# A nanobody against an Enterococcus PTS sugar transporter subunit IIA

The target is PTS sugar transporter subunit IIA from an unclassified Enterococcus, possibly one domain of it: MFNVFKKSKTNNQNESQVIYAMISGYLKPITQVADDVFSAKMMGDGFAIEPSDNVIYAPSDGEIISIFPTKHAITLKLSNGAEILIHIGIDTVELEGEPFTILVNAGDSVSRQTPLAEVNFEQIKQAQKVTDVLFIITNSDQYLLKPNEVNTGNVELGSQVLNLARK

The starting nanobody, numbered sequentially along its chain: QVQLVEYGGGSVQAGGYLRLSCVASGSISSIVVVGWYRQAPGKERELVASILSSGNTNYADSVKGRFTISRDNAKNTVYLQMNSLKPEDTAVYYCAAVRYFRGSPDYWGQGTQVTVSS

Every structure and outcome described here is computed, and none is measured.

1. N58Q + S104K ranks higher than the starting design. In CDR2, N58 hydrogen-bonds to the backbone of target M42, whereas the longer Q58 lies against target M43 and G44 and hydrogen-bonds to S140 and the T138 backbone. In CDR3, K104 rests on target D36, where the serine offered little contact. Either gain could be responsible. Both edits carry forward into the parent, the best design so far.

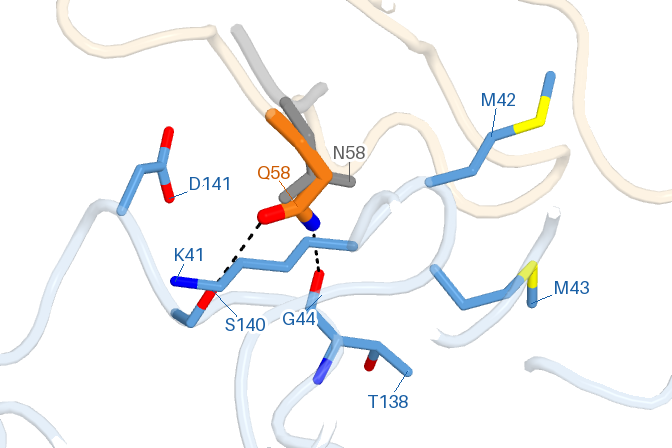
N58Q near target M42, M43, G44, T138 and S140, with the old side chain gray, the new one orange and target residues blue. In every panel, a dashed line is a polar contact in that particular model; some don't hold up in repeat predictions, and the text doesn't count them.

2. V32M + L52F + G103L is disfavored by the calculation, and the parent stays. M32 in CDR1 reaches target M43, and F52 in CDR2 keeps the leucine's contacts with M43 and T138. In CDR3, L103 meets target F38 and H87 but loses the glycine's backbone hydrogen bonds to D35, D36 and D91. The binder also shifts, so the new hydrophobic contacts may come at the cost of a well-seated loop.

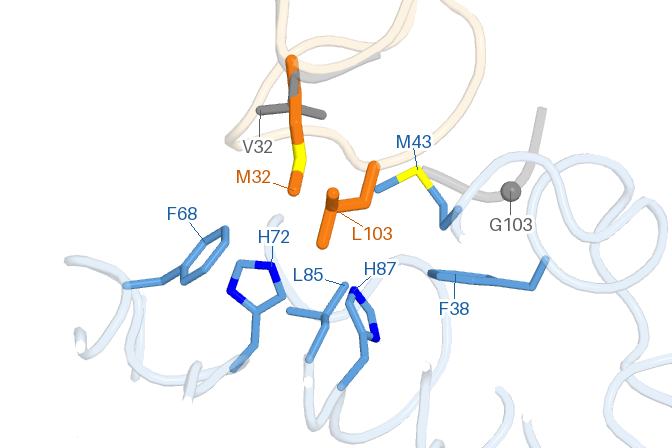
G103L and V32M near target F38, M43 and H87, with the old binder laid onto the new pose.

3. V32T + F101M + K104R ranks far higher and becomes the parent. M101 in CDR3 keeps the phenylalanine's contacts with target M43, F68, L85 and H87, gives up F5 and F38, and hydrogen-bonds to H87 through its backbone. Flexible methionine may suit this largely hydrophobic patch. T32 has no steady contact, and R104 only grazes target D36 and V37. The contacts do not explain so large a gain, and no single edit can take the credit.

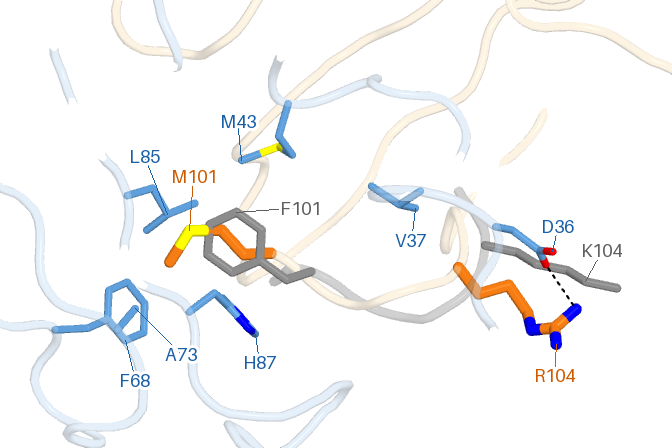
F101M and K104R near target D36, V37, M43, F68, L85 and H87.

4. V34M + G35A is expected to hurt and is dropped. These CDR1 positions go from brushing target M42 to having no steady contact. The binder moves, and its V33 and Y37 lose M42 as well. The added bulk may disturb the nanobody's own packing beneath the binding surface.

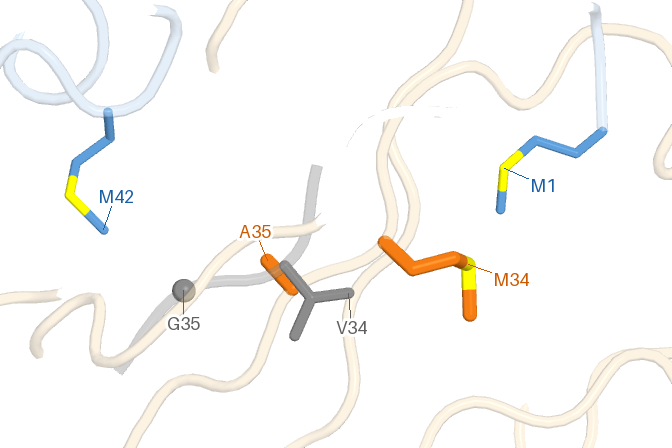
V34M and G35A, with target M1 and M42.

5. V33T + S50T + M101G ranks far lower, with no reliable placement of the binder. In the parent, V33 covers target M42 and M43, S50 in CDR2 hydrogen-bonds to the M42 backbone, and M101 occupies the patch around F68 and L85. Removing the methionine side chain while altering two partners of M42 plausibly weakens both sites at once.

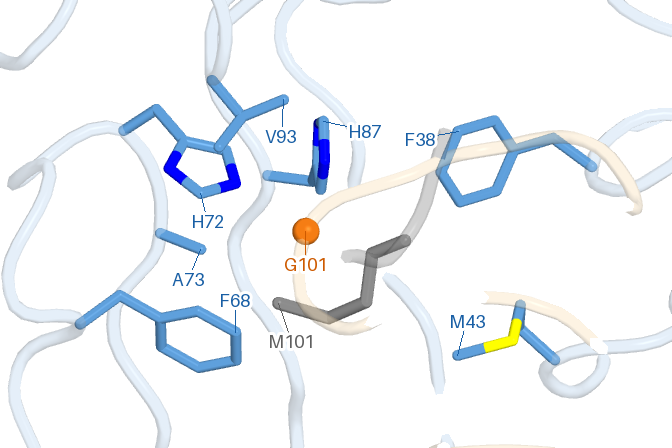
M101G near target M43, F68 and H87.

6. With Q58N + Y100D, predicted affinity is much lower. The shorter N58 loses the hydrogen bonds to target T138 and S140 and only skims that region. In CDR3, D100 trades the tyrosine's contact with target V93 for a backbone hydrogen bond to H72. A new salt bridge from binder K64 to target D141 does not make up the difference.

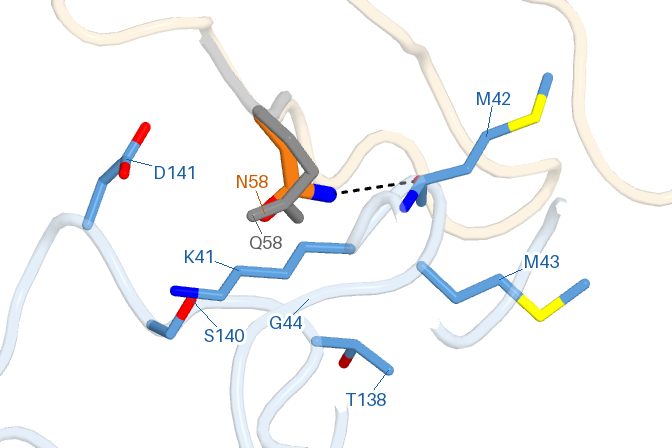
Q58N near target M43, G44, T138 and S140.

7. The calculation strongly disfavors R102K. This CDR3 arginine forms a salt bridge with target E94, whereas the lysine rests against neighboring V93 without forming one. Since the edit stands alone and preserves the charge, it suggests that arginine's reach and its broad, hydrogen-bonding guanidinium group matter here.

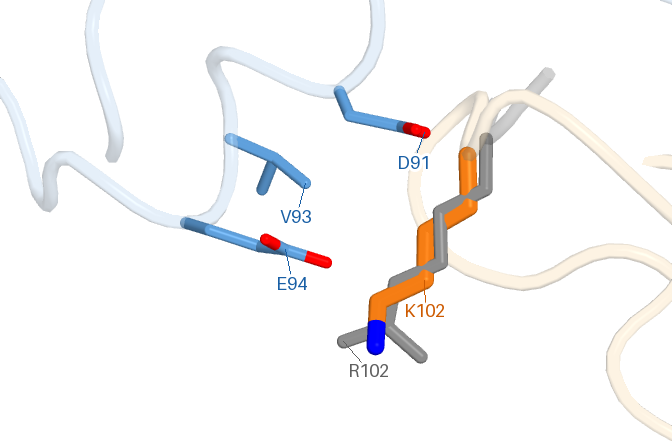
R102K near target D91, V93 and E94.

8. S50G is expected to hurt considerably. The serine both touches target M42 and hydrogen-bonds to its backbone, while glycine leaves only a faint contact. The binder settles differently, with L52 losing target M43 and N56 losing a hydrogen bond to T138. One small hydroxyl appears to help hold CDR2 in register.

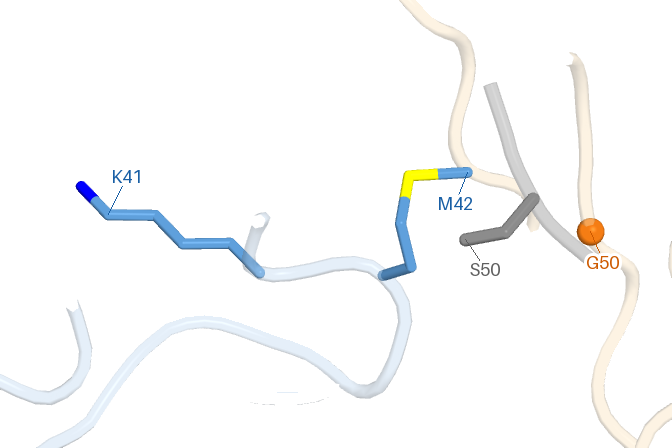
S50G beside target K41 and M42.

9. L52I + Q58N ranks well below the parent. I52 keeps the leucine's contacts with target M43 and T138, but N58 again gives up the glutamine's packing and hydrogen bonds. That makes position 58 the likelier cause, although the branched isoleucine could contribute.

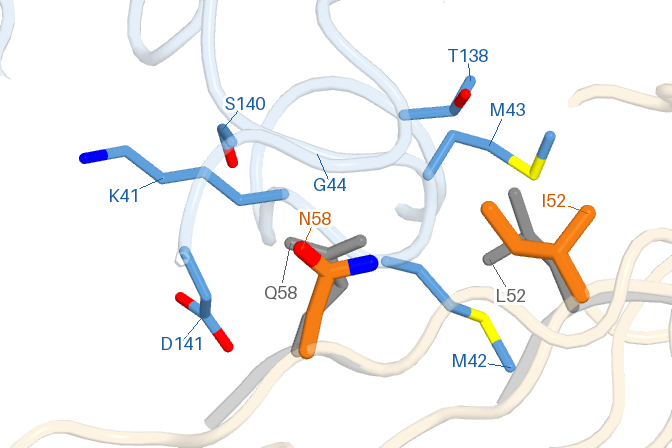
Q58N and L52I near target M43, G44, T138 and S140.

10. Predicted affinity falls sharply with V34Y + L52Y + T57K. Y52 keeps target M43 and T138 and adds a hydrogen bond to the M43 backbone, while Y34 and CDR2's K57 remain marginal to the interface. In CDR3, M101 loses its packing against target H87, and G103 loses its backbone bond to D36. A local gain can thus coincide with losses in another loop.

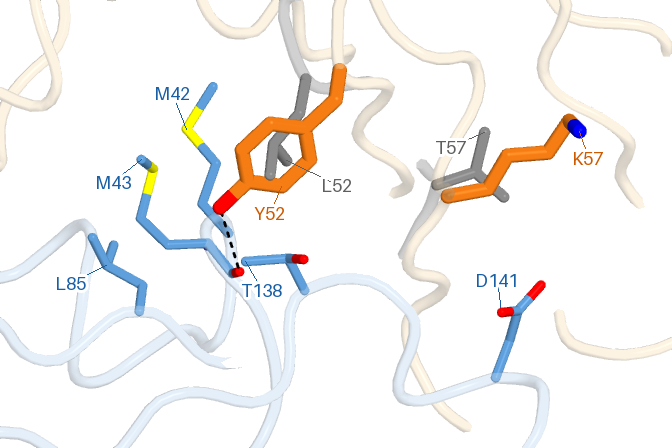
L52Y and T57K near target M43, T138 and D141.

11. V34I ranks far lower. Both side chains make only a glancing contact with target M42, so the contacts offer no explanation. All three larger residues tried here appear in lower-ranking designs, which would fit a tight space within the nanobody's own fold.

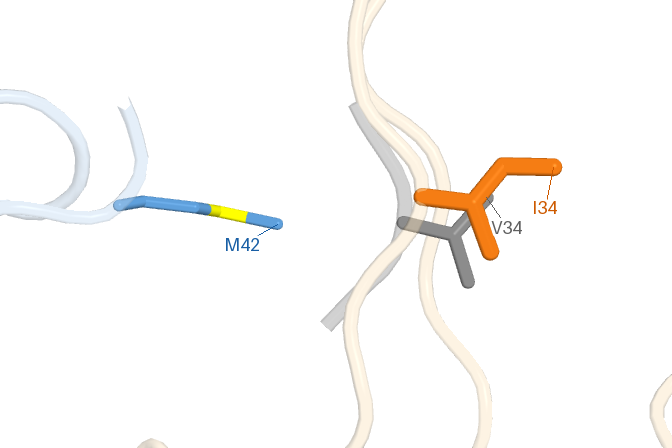
V34I near target M42.

12. G103R + R104H is strongly disfavored by the calculation. R103 keeps the backbone bonds to target D36 and V37, contacts D35 and I90, and replaces a backbone bond to D91 with a salt bridge. H104 adds a hydrogen bond to target D36. These richer contacts do not account for the result. The loop may need glycine's backbone freedom, or it may miss R104.

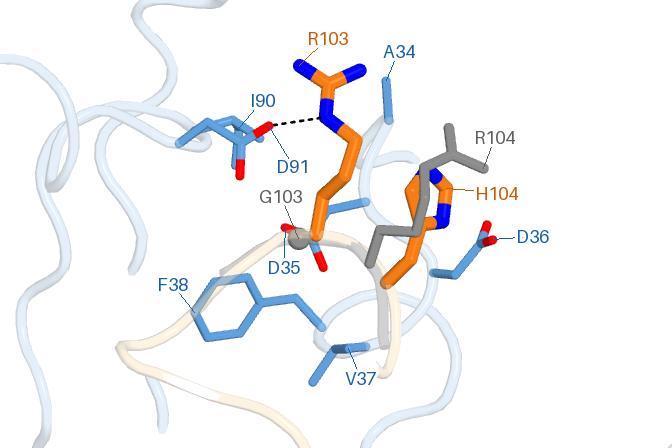
G103R and R104H near target D35, D36, V37, I90 and D91.

13. S50K + G103V ranks much lower and yields no trustworthy binding arrangement. The parent has small residues at both sites, with S50 bonding to the target M42 backbone and G103 to D36, V37 and D91. A long lysine and a branched valine could each obstruct such a close approach.

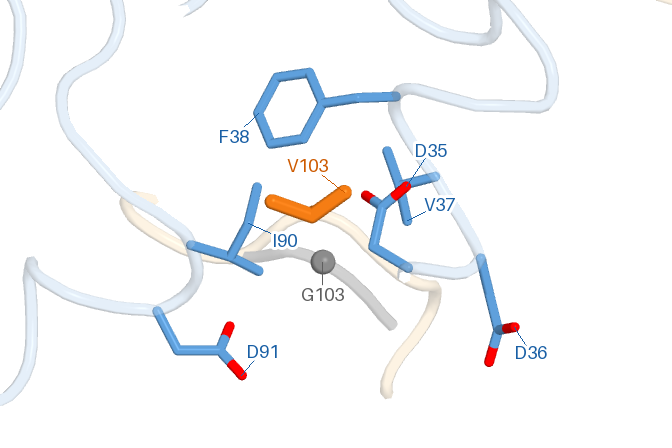
G103V laid onto the earlier design's pose, near target D35, D36, V37 and D91.

14. For Q58N + Y100L + M101Y, predicted affinity is far lower. N58 loses its hold on target T138 and S140, and L100 hardly reaches V93. Y101 still contacts target M43, F68 and L85 but loses both the packing and the backbone bond at H87. With three sites weakened, the cost cannot be divided among them.

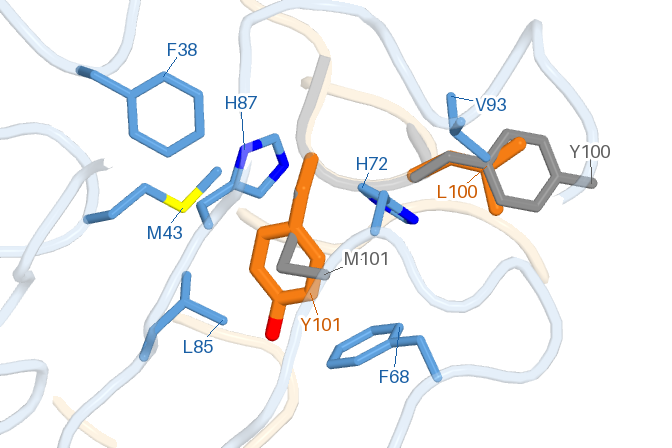
M101Y and Y100L near target M43, F68, L85, H87 and V93.

15. Q58N + Y100N + M101F is expected to hurt badly. F101 preserves the methionine's contacts, and N100 touches target F68 and V93 while its backbone bonds to H72. However, N58 again makes only faint contact, and binder R102 loses its salt bridge to target E94. Every design that restores N58 has ranked far lower, though always alongside other edits.

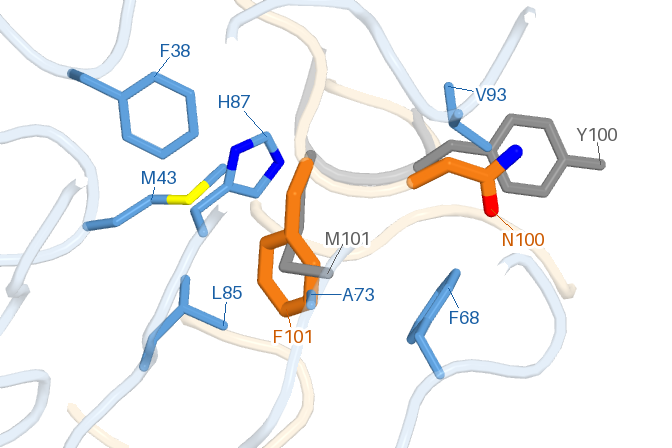
M101F and Y100N near target M43, F68, L85, H87 and V93.

16. Q58F is favored by the calculation and becomes the parent. The ring gives up the glutamine's hydrogen bonds and lies across target M42, M43, G44 and T138. The binder repositions: V33 and Y37 let go of target M42, while framework L47 gains target V37 and Y100 gains P69 and T70. As both glutamine and phenylalanine cover M43 and G44, filling this surface may matter more than hydrogen-bonding to it.

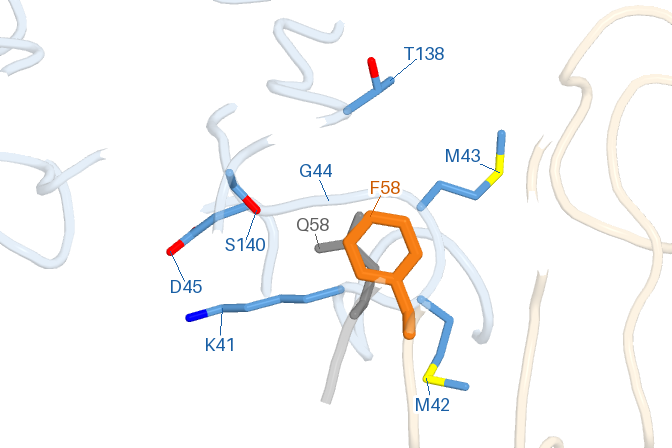
Q58F near target M42, M43, G44, T138 and S140.

17. S50L + R99W ranks far below the new parent, and the prediction finds no convincing fit. Leucine cannot supply the serine's side-chain hydrogen bond to the target M42 backbone. R99 in CDR3 only skirts target V93, though a bulky tryptophan could still disturb that loop. The result agrees with the other replacements of S50 without isolating the cause.

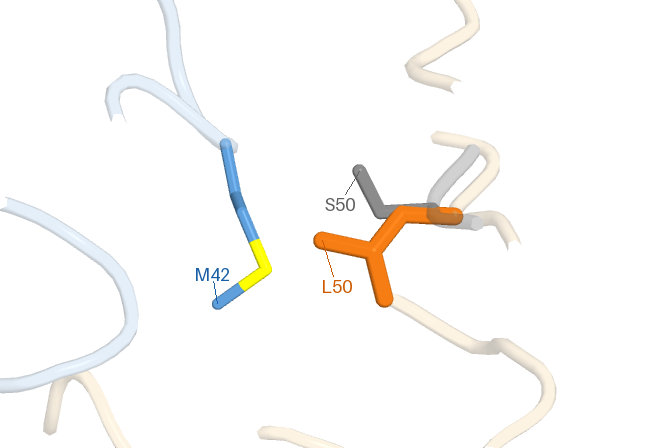
S50L beside target M42.

18. M101F + R104S ranks about level with the parent, which is kept. F101 reproduces the contacts with target M43, F68 and L85 and the backbone bond to H87. S104 loses the salt bridges that R104 makes with target D91 and E94 in this parent. Those bridges may be dispensable, or the phenylalanine may offset their loss.

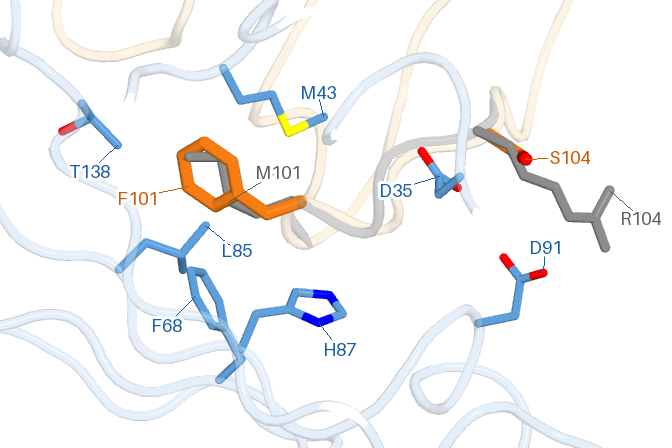
M101F and R104S near target M43, F68, L85, H87 and D91.

The best design comes from round 16 and carries V32T + N58F + F101M + S104R relative to the start. It ranks far above the starting nanobody and has a confidently predicted interface.

Its sequence is: QVQLVEYGGGSVQAGGYLRLSCVASGSISSITVVGWYRQAPGKERELVASILSSGNTFYADSVKGRFTISRDNAKNTVYLQMNSLKPEDTAVYYCAAVRYMRGRPDYWGQGTQVTVSS

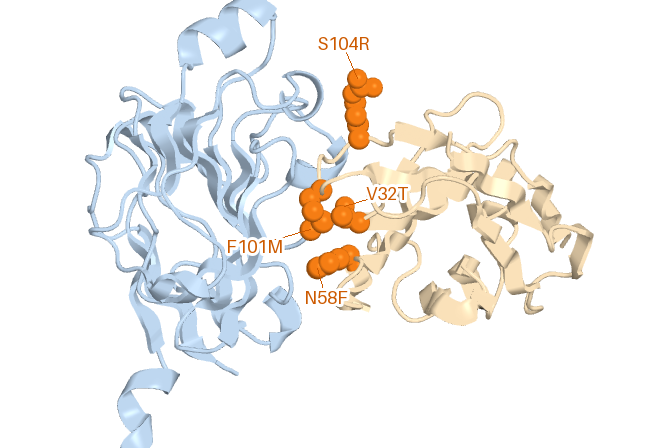
The final complex, with the target pale blue, the binder pale orange and the side chains that differ from the start as orange spheres.

The predictions favor a binder that covers the target's M42–G44 loop with hydrophobic side chains while satisfying its backbone. Binder L47 and F58 cover M42, L52 rests on T138, and N56 hydrogen-bonds to target E83 and the T138 backbone. Position 58 does best with phenylalanine among the residues tried, and position 50 favors a small serine that can bond to the M42 backbone.

In CDR3, the predictions favor methionine or phenylalanine at 101 against target M43, F68 and L85, with a backbone bond to H87. Y100 spans target F68, P69, T70 and V93, although it was never edited alone. The acidic target pair D91 and E94 calls for arginine at binder position 102, while the case for arginine at 104 is weaker.

The calculations argue against lysine at 102, replacing S50 or enlarging V34. With less certainty, because the edits came in combinations, they also disfavor returning to N58, stripping the side chain from 101 or adding one at G103.